# Tuning a minibinder against nicotinate-nucleotide adenylyltransferase

The target was a probable nicotinate-nucleotide adenylyltransferase from Betaproteobacteria, a member of an enzyme family involved in NAD biosynthesis.

Target sequence: MQKPQTAVQRLGVFGGAFDPPHLAHLALVEAAVAQLQLDHVHVLPTGHAWHKPRLLSDAAHRVAMTRLAFAHVPQVVVDEREILRTGPSYTVDTLHELQSEYPQAQLYLLLGDDQRRSLSSWHQIGEIERIAIICAAGRDMAVRAWNKESGPAPTHPPLSDTLQARIRTLDMPLMPHSATDIRVLAATEQALTGLVSPAVERYIHEHHLYRPH

The starting minibinder, 72 residues long: PRLYRVKIGDKEIVFSVREDEYGVLVGKALESNITLRMYPAPNGSLLVIVTDEEGKQRVLFLKIGEEVKQIS

The two are predicted to dock like this:
Amino acid sequence: MQKPQTAVQRLGVFGGAFDPPHLAHLALVEAAVAQLQLDHVHVLPTGHAWHKPRLLSDAAHRVAMTRLAFAHVPQVVVDEREILRTGPSYTVDTLHELQSEYPQAQLYLLLGDDQRRSLSSWHQIGEIERIAIICAAGRDMAVRAWNKESGPAPTHPPLSDTLQARIRTLDMPLMPHSATDIRVLAATEQALTGLVSPAVERYIHEHHLYRPH
Amino acid sequence: PRLYRVKIGDKEIVFSVREDEYGVLVGKALESNITLRMYPAPNGSLLVIVTDEEGKQRVLFLKIGEEVKQIS
């Protein structure tokens, strides 16, 4: 258990399956550390994907890959608390715990693009907004006609205008990485260069992750 | 180590670059304490994390053959 640090003033919080962690995850954390001047970022592999159609890889593998993916980021703490929970694991519960552990810190909830799109359906989103500043990657809409390539048919309620206005946008392009696409490439033994860090790619190969059988 | 010319803002800076034990390209500028890490990225690009002399980082997405060139 990590003890509270009274000197920590700006704390990032980034949850996800990390199955596998990829370069868009790294870019988001690096941009957030630089632009928000974060003292720490807690990166939290999820314990359950109870509302997703597939089972996650073993938590031990996802934690190991997460440590490798963020090995060069000294502000990152890989925090396993969501893996240890029984039952549903909600972001709001993690935020409450971290607020108690770091009582003087401003919390910054970091979202990937898929998480941003689903944010309106998160458990207790009103409480999350109260205790954390929500931050997401920016969109470079001037560069591409994304309706055809990144194509977000809405699968979640739209964000309210108030919530959209409260999301702080990080200065970085939206990166096209997809853990689903990466798992498909790995399952067919294709190279992952440019999608995951080299250390994560080696880990996937050595442990035969995502392979049939 | 190899030399790379990297465009950062309006400046071009030369870095001495090696591969570390994690397979990541890491570099230090020849004439300053600026450092970088570079990762392959899609579409002929690199994800580049630049740390300036004050320790402040920038995240850049740079095109190989344009904004990043190996020169040795």

The site combined helices and loops. The target's helices supplied Leu23, Leu26, Ala27, Glu30, Ala31, Ala34, Leu68, Pro198, Ala199 and Arg202, while its loops supplied Ala71, His72, Pro173 to Met175, His177, Thr193 to Leu195 and Ser197.

All structures and outcomes here were computed rather than measured, so treat them as unverified predictions. Each design was made from the best one so far, called the reference, and compared with it.

## 1. Y39V

Predicted engagement of the target waned sharply with Y39V. In the starting design, Tyr39 on binder strand 4 lay against the target's Leu23, Leu26 and Ser197. With valine there, the binder could not be placed reliably. A short, branched side chain probably could not cover the leucines as the ring had.

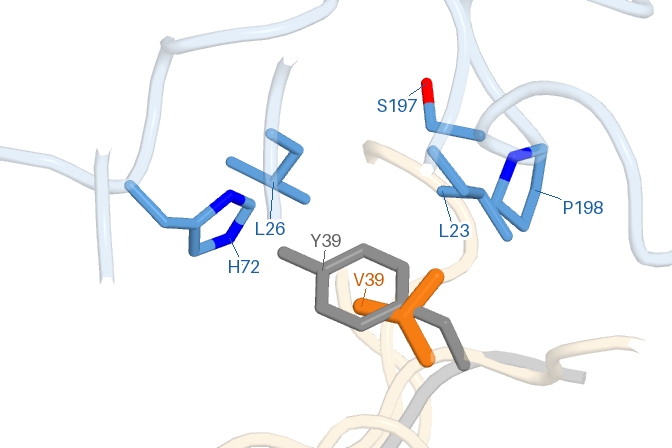
Y39V beside target Leu23, Leu26, His72, Ser197 and Pro198, with the old side chain gray, the new one orange and target residues blue. Here and below, any dashes link polar atoms that lie close in one sampled model; a bond that most other predictions lack is treated as absent in the text.

## 2. F61S

The binder was modified through F61S, and its predicted affinity fell steeply. Phe61, on binder strand 6, had rested against the target's Pro173 and Met175. The variant gave no trustworthy binding geometry, but a small polar serine was plausibly a poor partner for that hydrophobic loop.

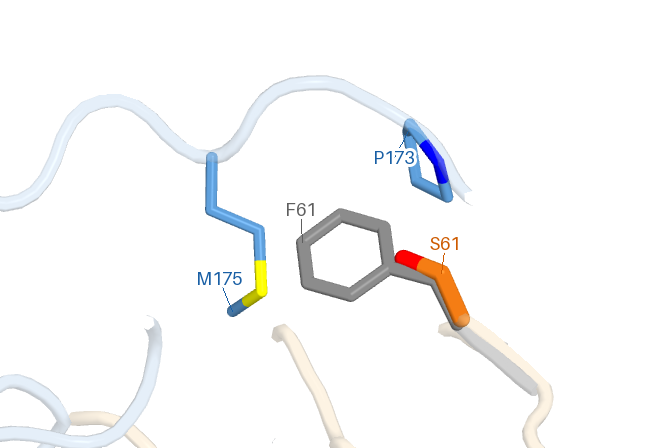
F61S laid onto the reference's pose, with target Pro173 and Met175.

## 3. I49W

Judged against the reference, the I49W variant's modelled hold was far looser. Ile49, on binder strand 5, had touched target Glu30, whereas tryptophan met target Ala31 and Met172 in a shifted pose.

New contacts appeared, including a hydrogen bond from binder Tyr39 to target Glu30, but the binder's Asp20 and Tyr22 lost their respective hydrogen bonds to the target's His72 and Arg202. The bulky indole likely could not fit without displacing the binder.

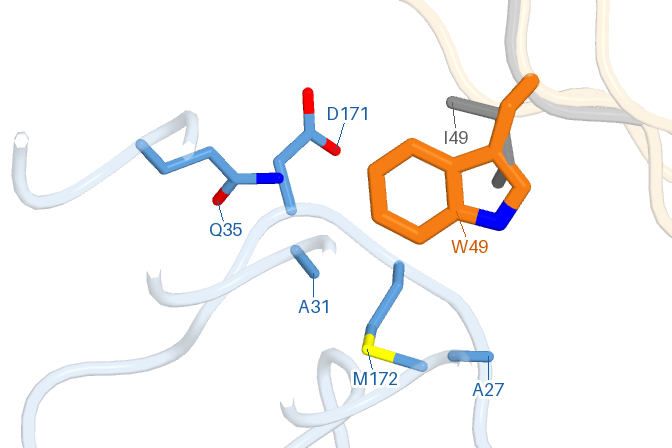
I49W with the old binder laid onto the new pose, near target Ala27, Ala31, Gln35, Asp171 and Met172.

## 4. R37H

Taken on its own, R37H appeared neutral for predicted binding. Arg37, on binder strand 4, had formed a salt bridge with target Glu30 and leaned on target His72. Histidine kept only the His72 contact, suggesting that the bridge was dispensable, as salt bridges can be when water competes for the charges. The reference kept arginine.

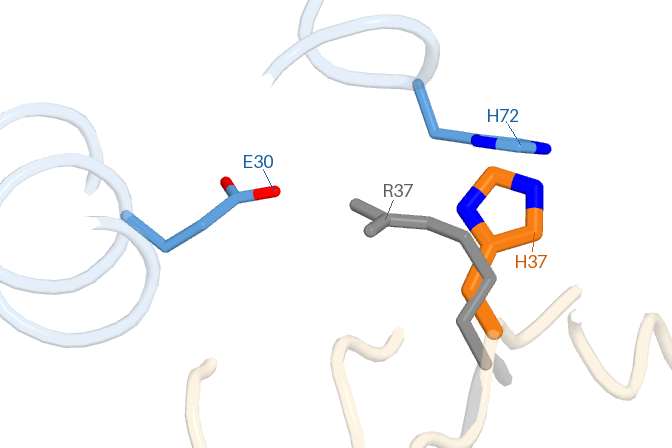
R37H with target Glu30 and His72.

## 5. Y39F

Y39F was evaluated for its effect on binding, and the prediction was unfavorable. The binder shifted, and its ring at position 39 stayed on target Leu26 while trading Leu23 and Ser197 for Ala27 and Glu30. Despite new contacts along binder strands 5 and 6, the hydrogen bonds to target His72 and Arg202 disappeared. Phenylalanine lacks only tyrosine's hydroxyl, so that group may have helped seat the binder.

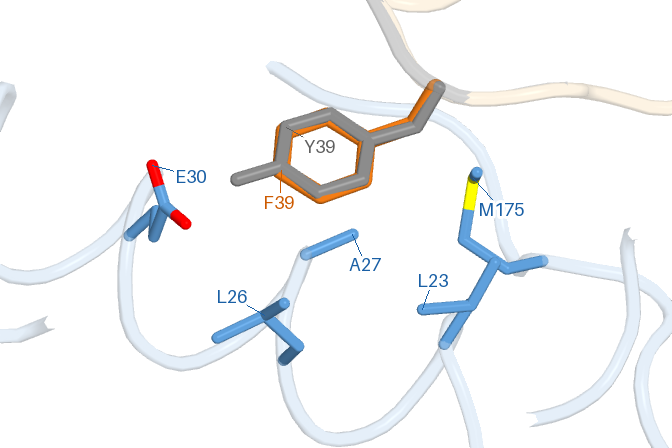
Y39F with the old binder laid onto the new pose, near target Leu23, Leu26, Ala27, Glu30 and Met175.

## 6. Y22M

Computed engagement of the target waned with Y22M. From a binder loop, Tyr22 had contacted target Ala71, His72 and Ala199 and made a backbone hydrogen bond to Arg202. Methionine met target Ala69 and His72, with the binder in a different pose. A flexible chain may have anchored this edge less well than a flat, rigid ring.

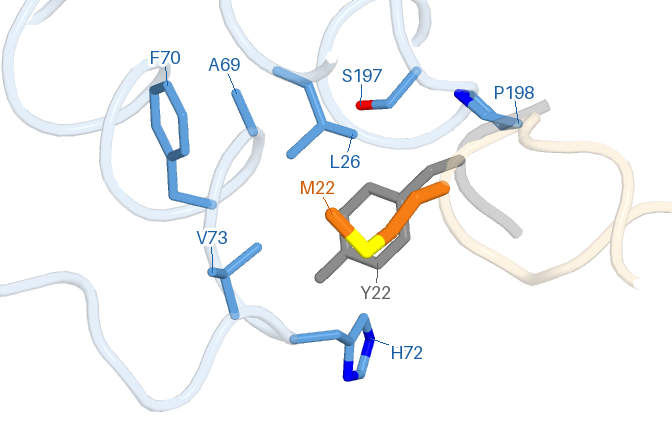
Y22M with the old binder laid onto the new pose, near target residues including Ala69, Phe70, His72 and Val73.

## 7. Q57I

Compared with the reference, the Q57I variant's predicted hold was firmer. Gln57, on binder strand 6, had only grazed the target's Glu30, Val33 and Ala34. Isoleucine settled against Ala34, although binder Tyr39 lost touch with target Ser197. A nonpolar side chain that favors strands probably suited the alanine's methyl group better than a mobile amide did. This design became the reference.

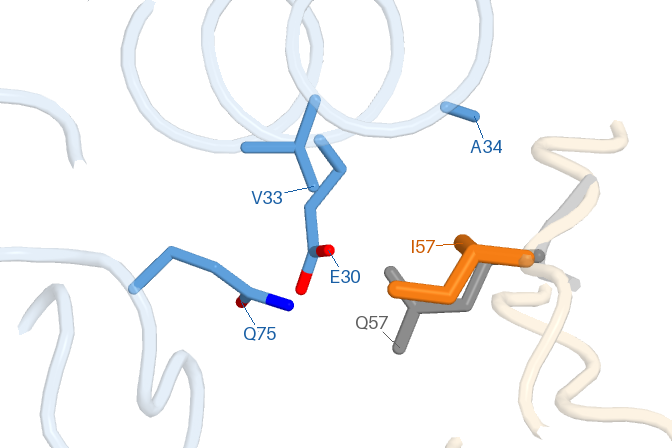
Q57I with target Glu30, Val33, Ala34 and Gln75.

## 8. R2K, E31D and I64K

Taken together, R2K, E31D and I64K appeared to favor binding in the prediction. Binder position 2 lay on strand 1, and positions 31 and 64 in loops. None touched the target consistently before or after. Binder Tyr39 regained target Ser197, but the contacts did not explain how the mutations helped, and no single one could be credited. All three were carried forward.

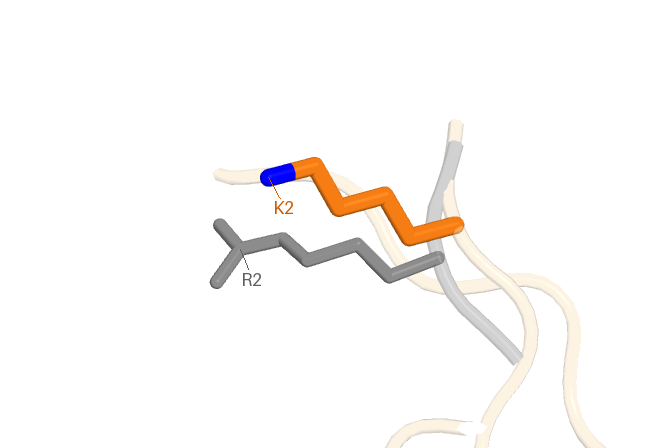
R2K, with no target residue near enough to draw.

## 9. Y39F

Y39F was evaluated on the updated reference, and the computed effect on binding was strongly unfavorable. This time binder Phe39 kept the target's Leu23 and Leu26 and lost only Ser197. That again pointed to the hydroxyl, which may have suited the polar serine at the edge of the leucine patch, although no hydrogen bond between them was identified.

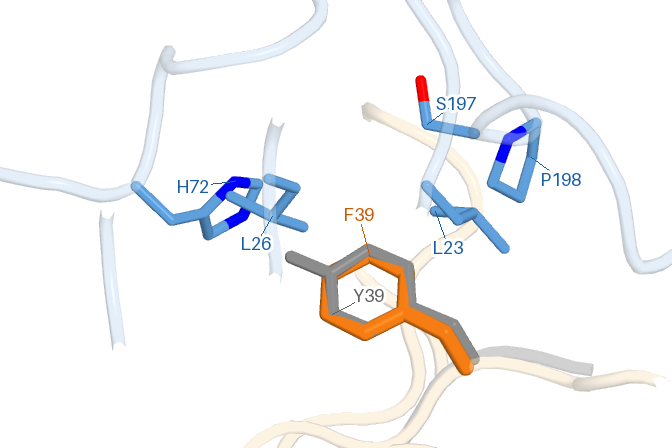
Y39F with target Leu23, Leu26, His72, Ser197 and Pro198.

## 10. E21D

Predicted engagement by the E21D variant persisted essentially unchanged. Glu21, in a binder loop, had just brushed target Arg202, and the shorter aspartate made no lasting contact. With the charge preserved, so marginal a contact apparently mattered little. Glutamate stayed in the reference.

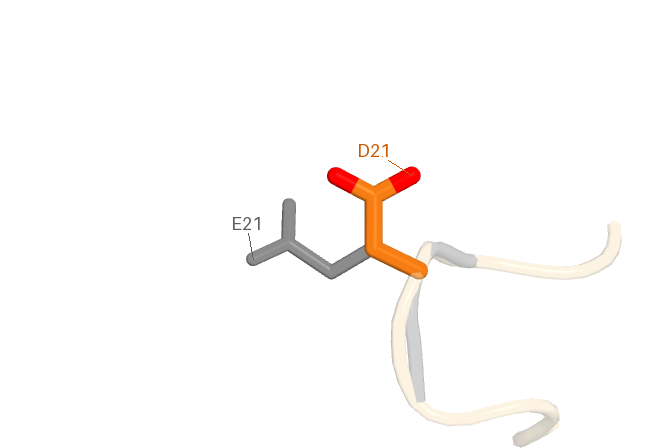
E21D, with no target residue close enough to show.

## 11. Y39V

With Y39V introduced into the updated reference, modelled affinity fell sharply. Binder Val39 reached target Leu23 but no longer Leu26 or Ser197. Nearby, binder Leu47 moved from target Ala27 to Leu26, and binder Arg37 gained a hydrogen bond to the backbone of target His72. These adjustments apparently could not replace tyrosine's reach.

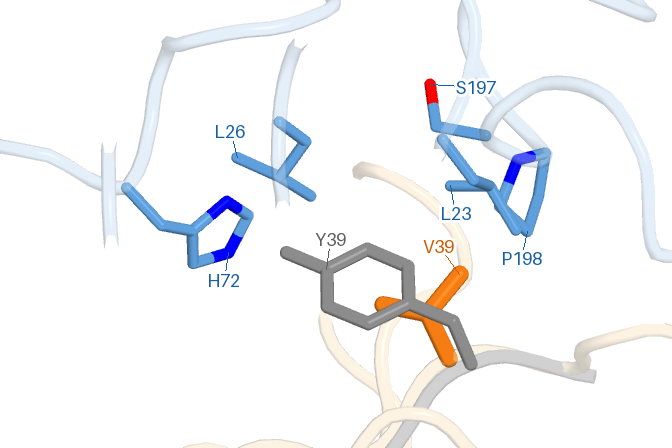
Y39V with target Leu23, Leu26, His72, Ser197 and Pro198.

## 12. Y22T, P40Q and L47Y

Judged against the reference, the design with Y22T, P40Q and L47Y had a far looser predicted hold. In the reference, binder Tyr22 nestled among target Leu68, Ala71, His72 and Ala199, sharing a backbone-to-backbone hydrogen bond with the last. The binder's Pro40 (strand 4) and Leu47 (strand 5) met target Thr193 and Ala27, respectively.

No dependable pose emerged for the variant. Losing an aromatic ring, freeing the backbone or crowding the target helix could each have contributed, but their effects could not be separated.

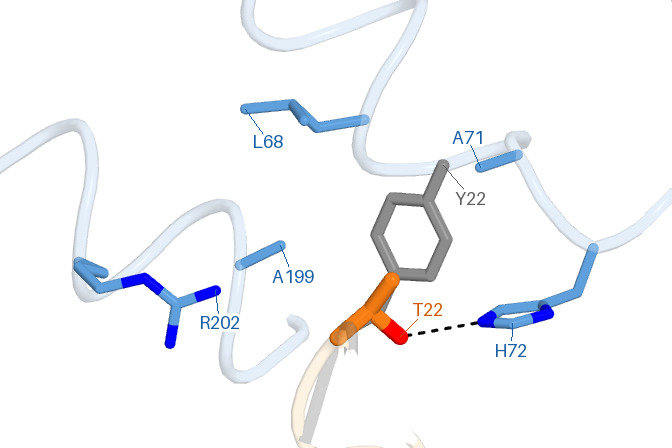
Y22T with target Leu68, Ala71, His72, Ala199 and Arg202.

## 13. Y22N, A41Q and F61S

As a group, Y22N, A41Q and F61S appeared to disfavor predicted binding heavily, and the binder's placement became uncertain. Polar side chains replaced the rings that had faced target His72 and Pro173, while Ala41 on binder strand 4, which had merely skimmed target Gly194, became a longer glutamine. F61S alone had been very damaging in design 2 and might have sufficed here, but the other mutations' shares were unknown.

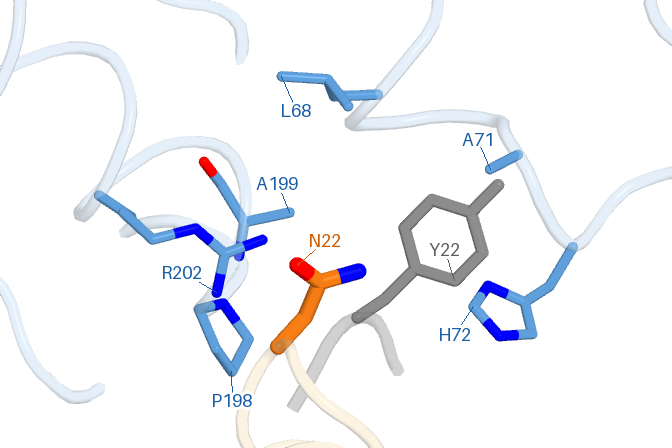
Y22N laid onto the reference's pose, with target Leu68, Ala71, His72, Pro198, Ala199 and Arg202.

## 14. F61L

F61L was assessed for its effect on binding, and the prediction was favorable. Binder Leu61 kept target Pro173 and gave up Met175, while binder Val59 gained target Ala27. Set beside the serine result, this suggested that the position needed hydrophobic bulk but no ring, and the smaller leucine may have let strand 6 sit closer. This design became the reference.

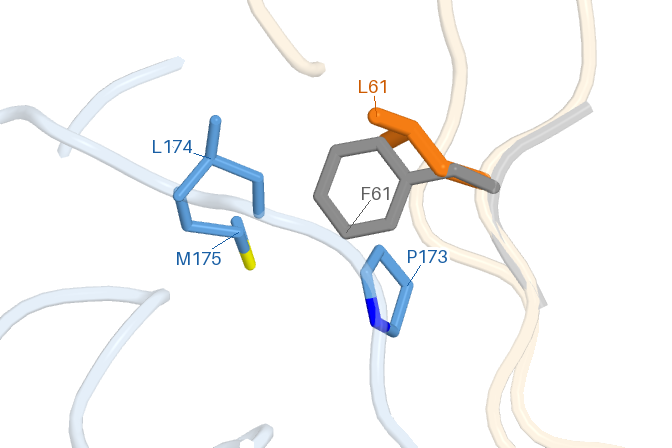
F61L with target Pro173, Leu174 and Met175.

## 15. R37E

Modelled engagement of the target waned drastically with R37E. Binder Glu37 still touched target His72, but it put a negative charge beside target Glu30 in place of the salt bridge. The binder's Leu47 and Val59 also lost target Leu23 and Ala27, respectively. Since histidine had been tolerated, repulsion was a likelier cause than the missing bridge.

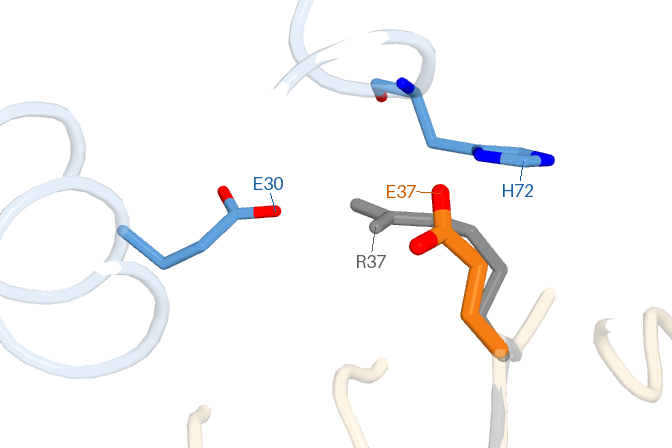
R37E with target Glu30 and His72.

## 16. I8F

The binder was altered through I8F, and its expected affinity held about steady. Neither side chain at this position on binder strand 1 made sustained contact with the target, which fitted a neutral hydrophobic swap outside the interface. The mutation was not kept.

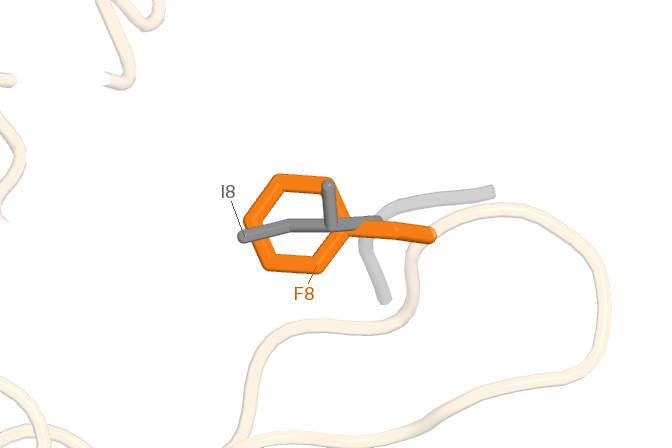
I8F, with no target residue within drawing range.

## 17. V59L

Next to the reference, the V59L variant's computed hold was neither clearly firmer nor looser. On binder strand 6, leucine touched the same target residues as valine: Ala27, Glu30, Ala31 and Pro173. Binder Leu47 lost target Leu23 and Ala27, so any benefit from the extra bulk may have been offset next door. Valine was retained.

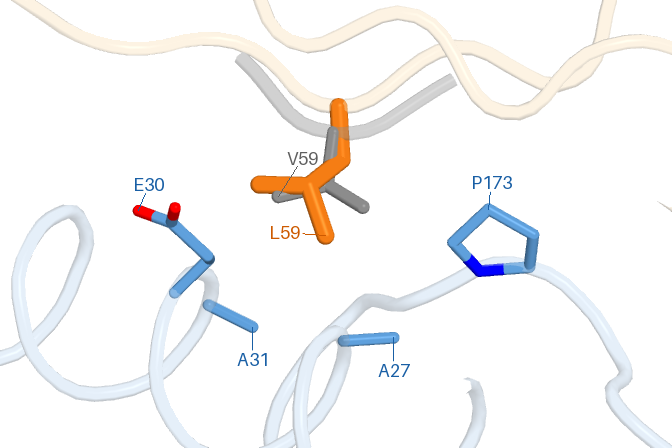
V59L with target Ala27, Glu30, Ala31 and Pro173.

## 18. V59N

Taken on its own, V59N appeared to disfavor binding strongly in the prediction. Binder Asn59 held none of valine's contacts. The binder's Leu47 came away from target Leu23 and Ala27, and its Leu61 from target Pro173. New contacts from binder Ile57 and Leu60 around target Glu30 did not compensate. An amide is costly to bury without hydrogen-bond partners, which probably explained why asparagine fared so differently from the similarly sized leucine.

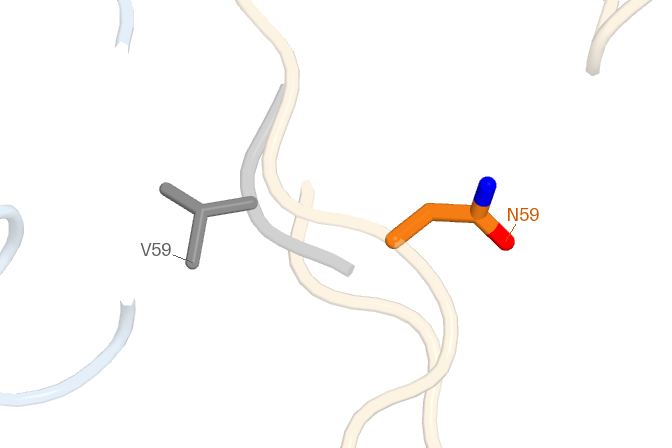
V59N with the old binder laid onto the new pose and no target residue near enough to draw.

## The final design and what the target wants

The best design overall was design 14, which carried R2K, E31D, Q57I, F61L and I64K. It was predicted to bind far better than the start, with a confidently modelled interface.

Final sequence: PKLYRVKIGDKEIVFSVREDEYGVLVGKALDSNITLRMYPAPNGSLLVIVTDEEGKIRVLLLKKGEEVKQIS

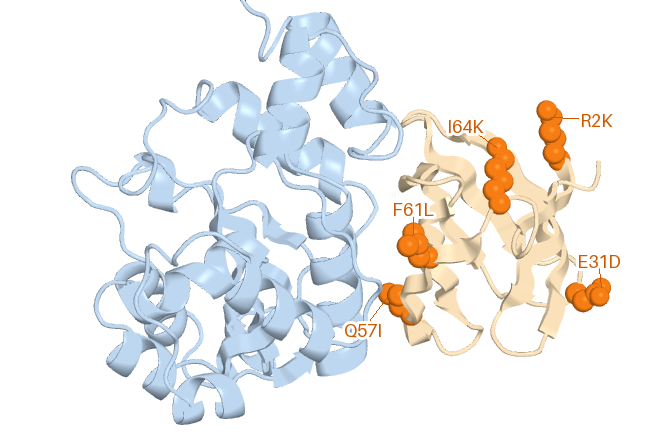
The whole final complex, with the target pale blue, the binder pale orange and side chains that differ from the start as orange spheres.

The predictions favored two tyrosine anchors on the binder. Tyr39 lay over target Leu23, Leu26 and Ser197, where even phenylalanine fell short. Tyr22 sat among target Leu68, Ala71, His72 and Ala199, flanked by hydrogen bonds from binder Asp20 to target His72 and from binder Glu21, through a backbone contact, to target Arg202.

They also favored medium-sized aliphatic side chains on binder strands 5 and 6: isoleucine at 49 and 57, valine or leucine at 59, and leucine at 61. These covered the target helix from Ala27 to Ala34 and the loop at Pro173. Binder Pro40, Pro42 and Leu47 made contacts too, but none was tested alone. At binder position 37, arginine or histidine served.

The things to avoid in the binder, according to the predictions, were replacing either tyrosine, small polar residues at 59 or 61, tryptophan's bulk at 49, and a negative charge at 37 beside the target's Glu30.